Interviewer: An exposed leucine on a helix marks this site on the Pichiaceae enzyme 4a-hydroxytetrahydrobiopterin dehydratase.

The target sequence is: MSKIKYIKLSLTEISNSLKKLPVDYTQSQPWRLSVKSDIQPSVDKLTRQFTFKTFEDTWAFLTKVSMRSHLSGHHPKITTVYNSVEIELTTHDVEGLTELDFQLAKRFTNYANQIGEKPKM

The starting antibody Fv is: VH: QVQLVQSGAEVKKPGASVKVSCKAFGYTFTDHLMHWVRQAPGQGLEWVGWIIPLVGVTRYAQKFQGRVTMTRDTSISTAYMELSRLRSDDTAVYYCAREAAIRGDMVLDYWGQGTMVTVSS VL: DIQMTQSPSSVSASVGDRVTIACQASQSIGNVLNWYQQRPGKAPQLLIYKASTLESGVPSRFSGSGSGTDFTLTINSLQPEDFATYYCQQGKDSSLTFGGGTKLEIK

Here is the predicted structure of the unmutated complex.
């Protein structure tokens, strides 16, 4: 198995990578940056909420996410309740975000668009 | 061609708030971080914080945490810095400064003309 | 929380002199150090980035060196327009710290 060394992105690279993410047709909740510490905030997490119409759609999405995560060797933190999913991407080895986090964010956004999210109220 | 134009001088009493604006010209506003730096009369430069204009994420120097708010309006390519609960030692020239995209992180390649904020009783 | 110490705080020199300004970081910052020139009544201007790379339009009499914790700015053959205040700045870990400045005055 080959190892790919991921390089921590700069703040400018993170901003540009966010700009390149696919448009969410629902515009309900875009990917957002999360800070970890009040004392020395770090832009090291990329987080998005997804809401689906049915439980079956939710688990179809989660199935695609889990299979892609396994294939990539890179696993997000996934929190799910019923028809709601929160995904948090980070690269722990560099205490930050890498290109892989954005590649996965792009794929997960496309999965949600293919399945169809519930429009935000 | 790149230019940062700041709002005019302000005179404030202790305890008041001030909001300084910085309008960007000659580049894509959302492609660069914006920094704020102040300089008290006869003193050195002091970093106040930065904002990522695309997403509105900020980081402040610890000294200003809780008193400063940095915002932006991307529709008019303008960054803002608001400092509250002003004290006499907040008297300074306040600069906005753009971060270079390709020279590495935290390189401030273009600066505004400065905004004098005077806090006196 | 990286402290930047500049020395000297001021220096008197004549046109044609060579001047060296030192900047010291409290911990290693690699080459993430920038130099700015501020003329009286003006905003700072970028001179040098990444310790040793001259910004476009900066005269070749300016040079920077160093890495880790110890850095220098050297001005060869001072010109009248070089009498200004010089600041170093570190940018490691998504925050900034400036040195205290070095005022270069005409003798």
């Amino acid at each position: 198995m080959s190892k790919i060394k991921y390089i921590k992105l700069s703040l400018t690279e993170i901003s540009n990578s966010l700009k390149k993410l696919p448009v969410d047709y629902t515009q309900s909740q875009p990917w957002r940056l999360s800070v970890k510490s009040d004392i020395q905030p770090s832009v090291d997490k990329l987080t998005r909420q997804f809401t689906f119409k049915t439980f079956e759609d939710t688990w179809a999405f989660l199935t695609k996410v889990s299979m892609r995560s396994h294939l990539s060797g890179h696993h997000p933190k996934i929190t799910t309740v019923y028809n709601s999913v929160e995904i948090e991407l980070t690269t722990h080895d560099v205490e930050g975000l890498t290109e892989l986090d954005f590649q996965l964010a792009k794929r997960f956004t496309n999965y949600a668009n293919q399945i169809g999210e519930k429009p935000k109220m | 061609q790149v230019q940062l134009v700041q709002s005019g001088a302000e005179v404030k009493k202790p305890g008041a708030s001030v909001k300084v604006s910085c309008k960007a010209f000659g580049y894509t506003f959302t492609d660069h971080l914006m920094h704020w730096v102040r300089q008290a009369p006869g003193q050195g430069l002091e970093w106040v914080g930065w904002i990522i204009p695309l997403v509105g994420v900020t980081r402040y120097a610890q000294k200003f945490q809780g008193r400063v708010t940095m915002t932006r309006d991307t529709s008019i390519s303008t960054a803002y810095m608001e400092l509250s609960r002003l004290r006499s030692d907040d008297t300074a020239v306040y600069y906005c400064a753009r971060e270079a995209a390709i020279r590495g992180d935290m390189v401030l390649d273009y600066w505004g003309q400065g905004t004098m904020v005077t806090v006196s009783s | 929380d990286i402290q930047m110490t500049q020395s000297p705080s001021s220096v008197s020199a004549s046109v044609g002199d060579r001047v060296t300004i030192a900047c010291q970081a409290s911990q290693s910052i690699g080459n993430v150090l920038n130099w700015y020139q501020q003329r009286p009544g003006k905003a700072p201007q970028l001179l040098i980035y990444k310790a040793s790379t001259l910004e476009s339009g900066v005269p070749s009499r300016f040079s920077g060196s160093g890495s880790g914790t110890d850095f220098t700015l050297t001005i060869n053959s001072l010109q009248p327009e070089d009498f200004a205040t010089y600041y170093c700045q570190q940018g490691k870990d998504s925050s900034l710290t400036f040195g205290g400045g070095t005022k270069l005055e005409i003798k």

How do they meet?

Designer: That leucine, Leu11, touches both the heavy chain (HC) and the light chain (LC), while target Lys19 forms a salt bridge with HC Asp31. Numbering is sequential along each chain, and residues without HC or LC belong to the target. Every structure and outcome here is computed, not measured.

Interviewer: Round one changes HC leucine 33 to alanine, LC valine 32 to tyrosine and LC serine 95 to proline. What happens?

Designer: A large predicted gain makes this the running best. In CDR-H1, HC Ala33 still touches Leu11, and a backbone hydrogen bond replaces its packing against Thr12. HC His32 and HC Ile52 also reach the helix, so a smaller side chain may let it settle closer. LC Tyr32 only grazes Ile7 and LC Pro95 makes no lasting contact, but the three mutations share the credit.

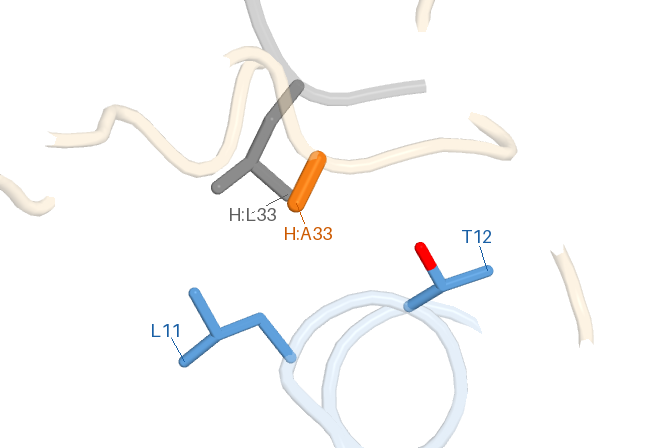
HC leucine 33 to alanine, with the old side chain gray, the new one orange, and target Leu11 and Thr12 blue. Only one of the repeated predictions is pictured each time, with dashes for its possible hydrogen bonds; the description keeps to bonds found in a majority of the models.

Interviewer: What about HC arginine 103 to tyrosine, in CDR-H3?

Designer: That brings a large predicted loss. Arginine forms salt bridges with target Glu13 and Glu99, whereas tyrosine lies against Lys8 in a different pose. This acidic patch probably needs a positive partner.

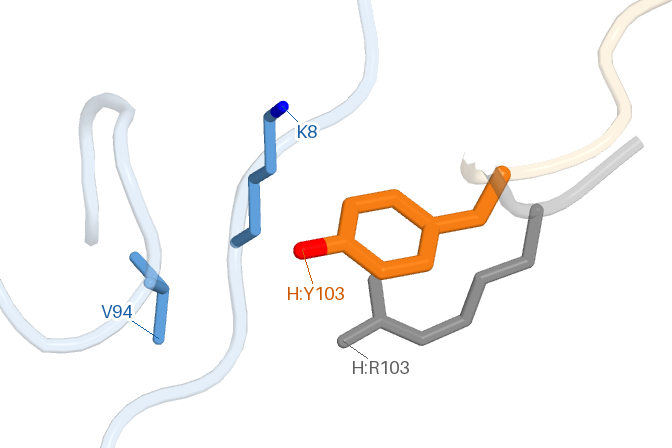
HC arginine 103 to tyrosine near Lys8 and Val94, with the old binder overlaid on the new pose.

Interviewer: And LC aspartate 93 to tryptophan, in CDR-L3?

Designer: It is a predicted gain and joins the running best. A salt bridge to Lys8 gives way to packing against Lys8 and Glu95. Covering the carbon portions of those side chains with a broad ring may be worth more than an exposed charge pair.

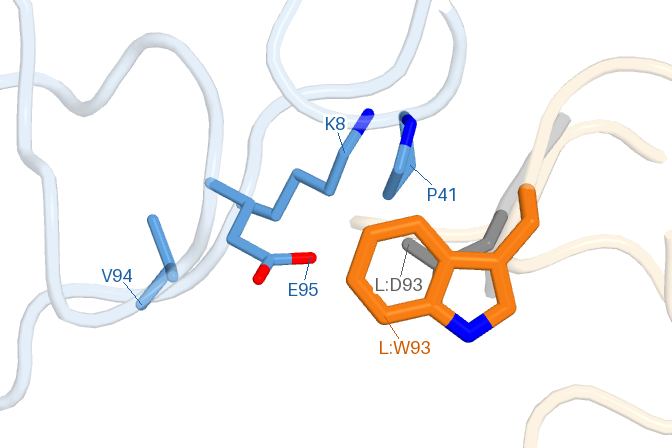
LC aspartate 93 to tryptophan, with Lys8, Pro41, Val94 and Glu95.

Interviewer: Round four combines HC histidine 32 to aspartate, HC arginine 103 to serine and HC methionine 106 to histidine.

Designer: Together they give a predicted loss. HC Ser103 hydrogen bonds to Glu13 but lacks arginine's salt bridges and its reach to Lys5 and Ile7. HC His106 keeps Leu11 and drops Ser10, while HC Asp32 still touches Thr12. The missing positive charge is a plausible cause, though it isn't isolated.

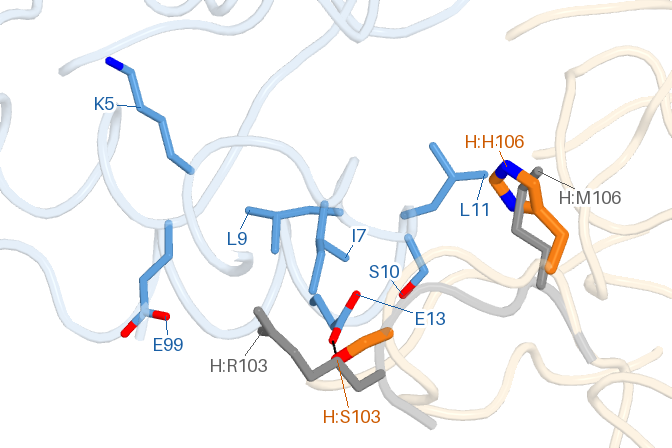
HC arginine 103 to serine and HC methionine 106 to histidine, with target Ile7, Ser10, Leu11, Glu13 and Glu99.

Interviewer: How does HC aspartate 105 to tryptophan fare, in CDR-H3?

Designer: The result is a predicted loss. Either residue merely brushes Ser10, so the ring adds no packing, and other binder residues lose contacts with Lys8, Ser10 and Leu33. Its bulk may disturb the surrounding loops.

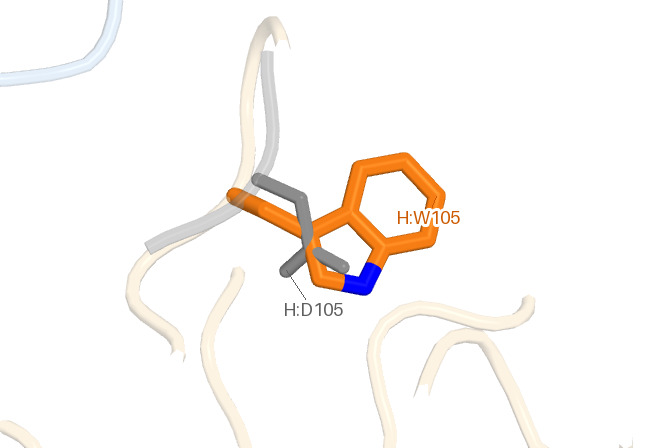
HC aspartate 105 to tryptophan, with no target residue near enough to draw.

Interviewer: What does HC histidine 32 to threonine do in CDR-H1?

Designer: The prediction is essentially unchanged, so the running best keeps histidine. Both side chains rest against Thr12, suggesting that this contact doesn't require a ring.

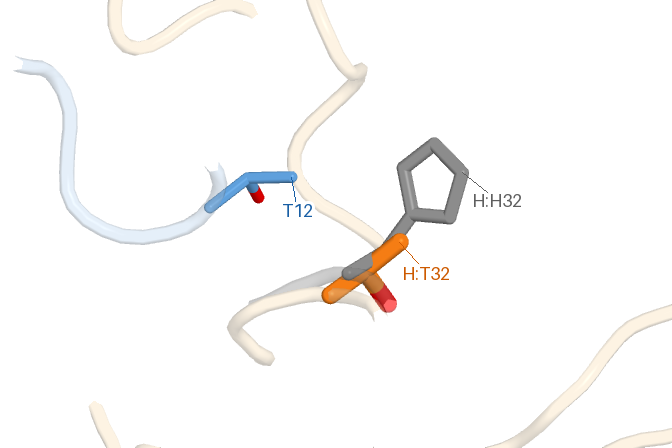
HC histidine 32 to threonine, beside Thr12.

Interviewer: And next door, HC aspartate 31 to leucine?

Designer: The predicted loss is large. Aspartate pairs with the positive charge of Lys19, which leucine cannot do. The variant has no reliable pose, so its contacts are unknown, but that salt bridge looks like an anchor.

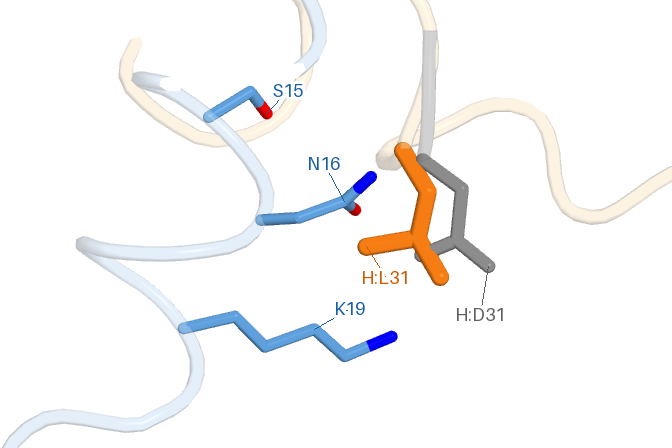
HC aspartate 31 to leucine, overlaid on the earlier pose near Ser15, Asn16 and Lys19.

Interviewer: Round eight takes HC isoleucine 52 to leucine, HC arginine 59 to glutamate and HC glutamate 99 to alanine.

Designer: They cause a large predicted loss and leave the pose uncertain. In the running best, CDR-H2 sets HC Ile52 against Leu11 and Ser15, with HC Arg59 skimming Val35. From CDR-H3, HC Glu99 hydrogen bonds to the backbone of Leu11 and Thr12. An alanine side chain cannot do that, although any of the three mutations could contribute.

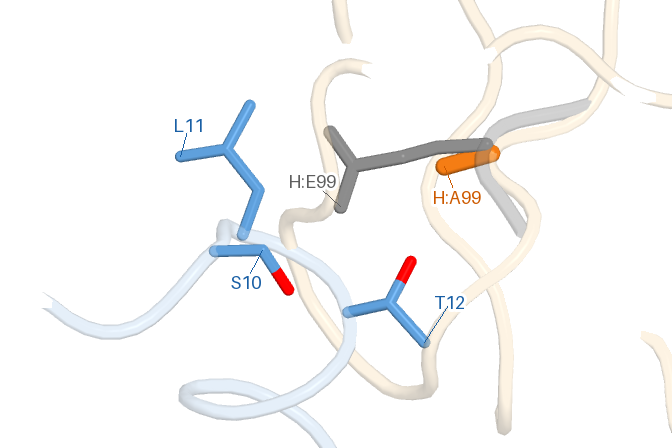
HC glutamate 99 to alanine, overlaid on the earlier pose near Ser10, Leu11 and Thr12.

Interviewer: What about HC isoleucine 52 to tyrosine alone?

Designer: It too is a large predicted loss, with no dependable placement. Isoleucine fits against Leu11 and Ser15, where there is probably too little room for a long aromatic side chain.

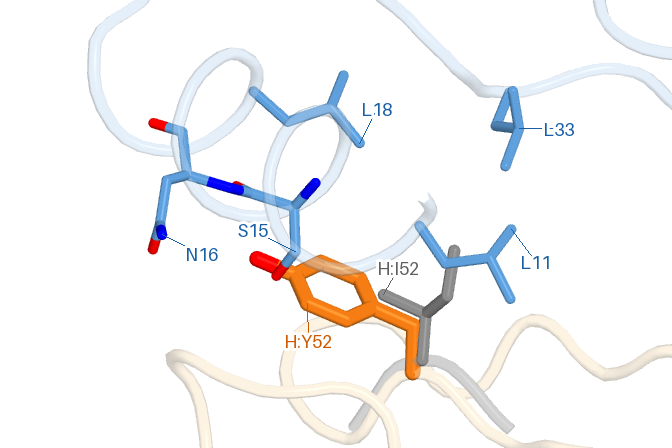
HC isoleucine 52 to tyrosine, overlaid on the earlier pose near Leu11, Ser15 and Leu18.

Interviewer: Round ten has HC alanine 33 to aspartate, HC leucine 54 to glutamine and HC glutamate 99 to aspartate.

Designer: A large predicted loss follows, without a trustworthy pose. The old contacts suggest several inseparable causes. HC Asp33 would put charge beside Leu11, HC Gln54 would make CDR-H2 more polar where it meets Ser15 and Lys19, and the shorter HC Asp99 may not reach the target backbone.

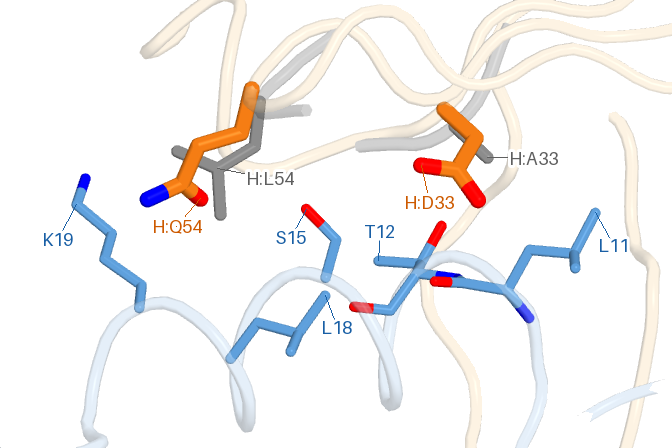
HC leucine 54 to glutamine and HC alanine 33 to aspartate, overlaid on the earlier pose near Leu11, Thr12, Ser15 and Lys19.

Interviewer: How about HC arginine 59 to leucine, in CDR-H2?

Designer: This yields a predicted gain and is carried forward. Arginine hardly reaches Val35, whereas leucine nestles against both Val35 and Pro41, and HC Trp50 picks up Val43. A nonpolar side chain seems to suit this hydrophobic patch.

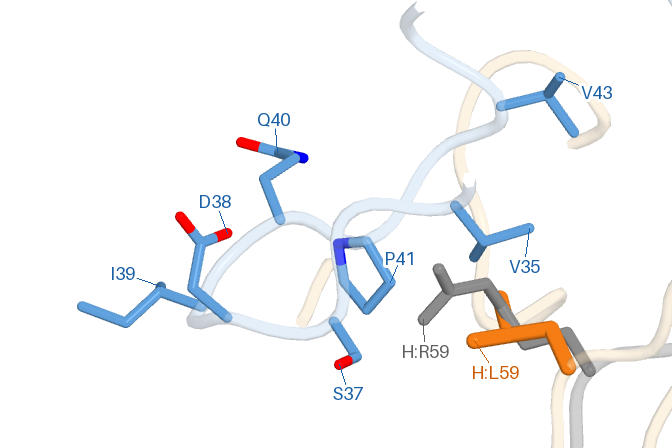
HC arginine 59 to leucine, with Val35, Pro41 and Val43.

Interviewer: Round twelve changes HC threonine 30 to glutamate, HC glutamate 99 to serine and HC arginine 103 to tyrosine.

Designer: The combination shows a large predicted loss and no settled pose. It replaces the CDR-H1 threonine that hydrogen bonds to Lys19, the carboxylate that holds Leu11 and Thr12, and the charge facing target Glu99. The tyrosine mutation is costly alone in round two, so this says little about the other two.

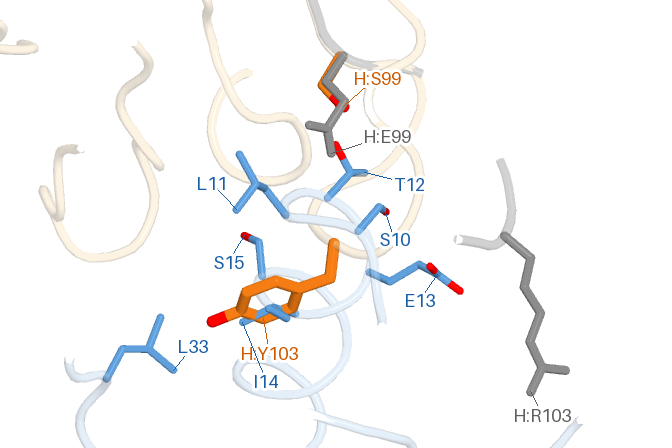
HC arginine 103 to tyrosine and HC glutamate 99 to serine, overlaid on the earlier pose near Leu11, Thr12 and Glu13.

Interviewer: And HC leucine 59 to isoleucine?

Designer: That is a predicted loss, so leucine stays. Both touch Val35 and Pro41, and the contacts don't explain the difference. Branching closer to the backbone may fit less comfortably.

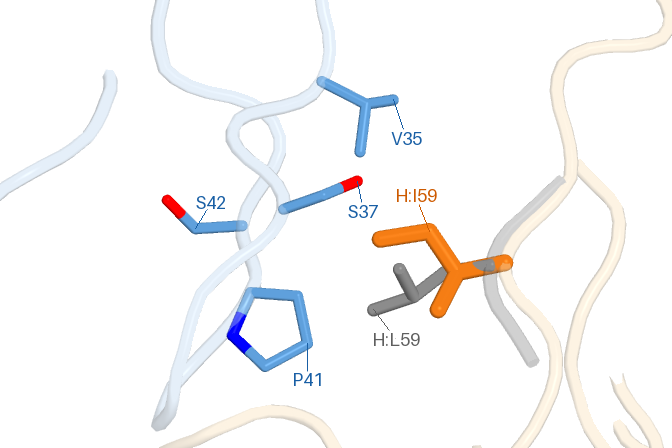
HC leucine 59 to isoleucine, with Val35 and Pro41.

Interviewer: What happens with HC glutamate 99 to glutamine?

Designer: It produces a large predicted loss. The hydrogen bonds to Leu11 and Thr12 vanish, and glutamine meets Pro41 in another pose. Backbone NH groups at the start of a helix often favor a negative partner, so a neutral amide of similar size is probably a poor substitute.

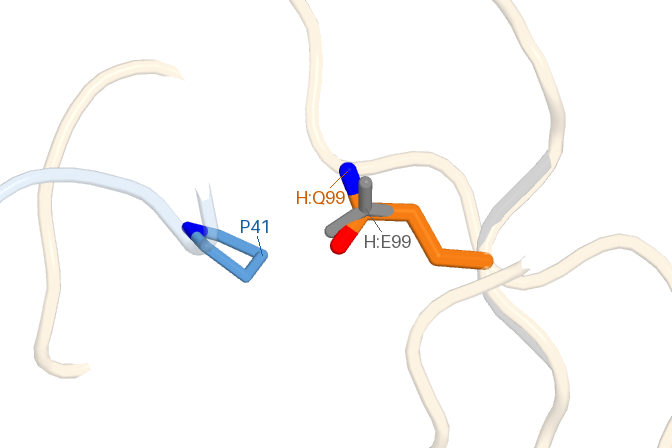
HC glutamate 99 to glutamine near Pro41, with the old binder overlaid on the new pose.

Interviewer: Round fifteen combines HC isoleucine 52 to leucine, HC arginine 103 to serine and LC tryptophan 93 to aspartate.

Designer: These amount to a large predicted loss. HC Leu52 retains Leu11, but HC Ser103 offers only a hydrogen bond to Glu13, giving up Ile7 and the salt bridge to target Glu99. LC Asp93 trades packing against Lys8 and Glu95 for its former salt bridge, undoing round three. The costs plausibly add up.

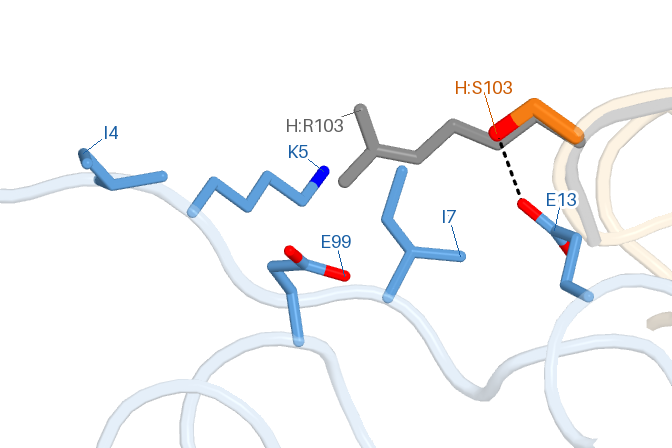
HC arginine 103 to serine, with target Ile7, Glu13 and Glu99.

Interviewer: What of HC leucine 54 to glycine, HC isoleucine 102 to aspartate and LC lysine 92 to tyrosine?

Designer: Here the predicted loss is also large. Glycine gives up leucine's packing against Ser15, Leu18 and Lys19. In CDR-H3, HC Asp102 just grazes Glu13, where like charges may repel. In CDR-L3, LC Tyr92 makes fuller contact with Lys8, apparently without compensating.

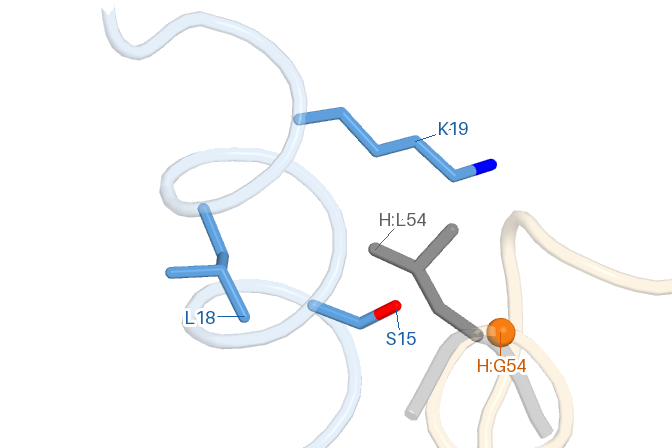
HC leucine 54 to glycine, with Ser15, Leu18 and Lys19.

Interviewer: Which design comes out best overall?

Designer: The one from round eleven, a large predicted gain over the start. It carries HC Ala33, HC Leu59, LC Tyr32, LC Trp93 and LC Pro95.

Its sequence is: VH: QVQLVQSGAEVKKPGASVKVSCKAFGYTFTDHAMHWVRQAPGQGLEWVGWIIPLVGVTLYAQKFQGRVTMTRDTSISTAYMELSRLRSDDTAVYYCAREAAIRGDMVLDYWGQGTMVTVSS VL: DIQMTQSPSSVSASVGDRVTIACQASQSIGNYLNWYQQRPGKAPQLLIYKASTLESGVPSRFSGSGSGTDFTLTINSLQPEDFATYYCQQGKWSPLTFGGGTKLEIK

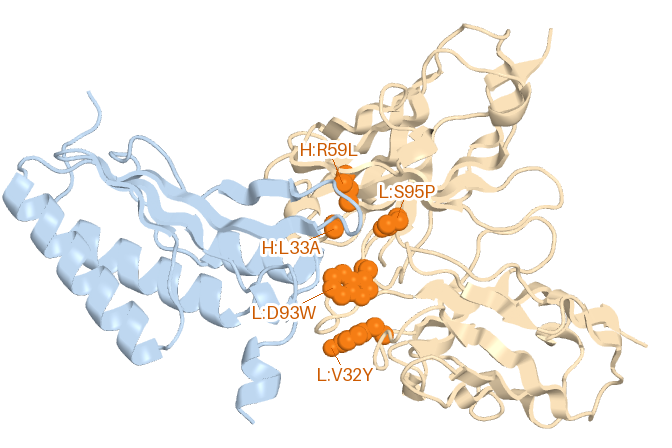
The final complex, with the target pale blue, the binder pale orange and side chains that differ from the start as orange spheres.

Interviewer: So what does this target want from a binder?

Designer: The predictions favor three charged anchors: HC Glu99 at the backbone of Leu11 and Thr12, HC Asp31 at Lys19, and HC Arg103 beside target Glu13 and Glu99. Along the helix they favor nonpolar side chains of fitting size, namely HC Ala33, HC Ile52 and HC Leu54, though the evidence for the alanine and leucine comes from combined mutations. At the edges they prefer HC Leu59 against Val35 and Pro41, and LC Trp93 across Lys8 and Glu95.

They argue against neutralizing the anchors, putting large rings at HC positions 52 or 105, and assuming that similar side chains, such as leucine and isoleucine, are interchangeable.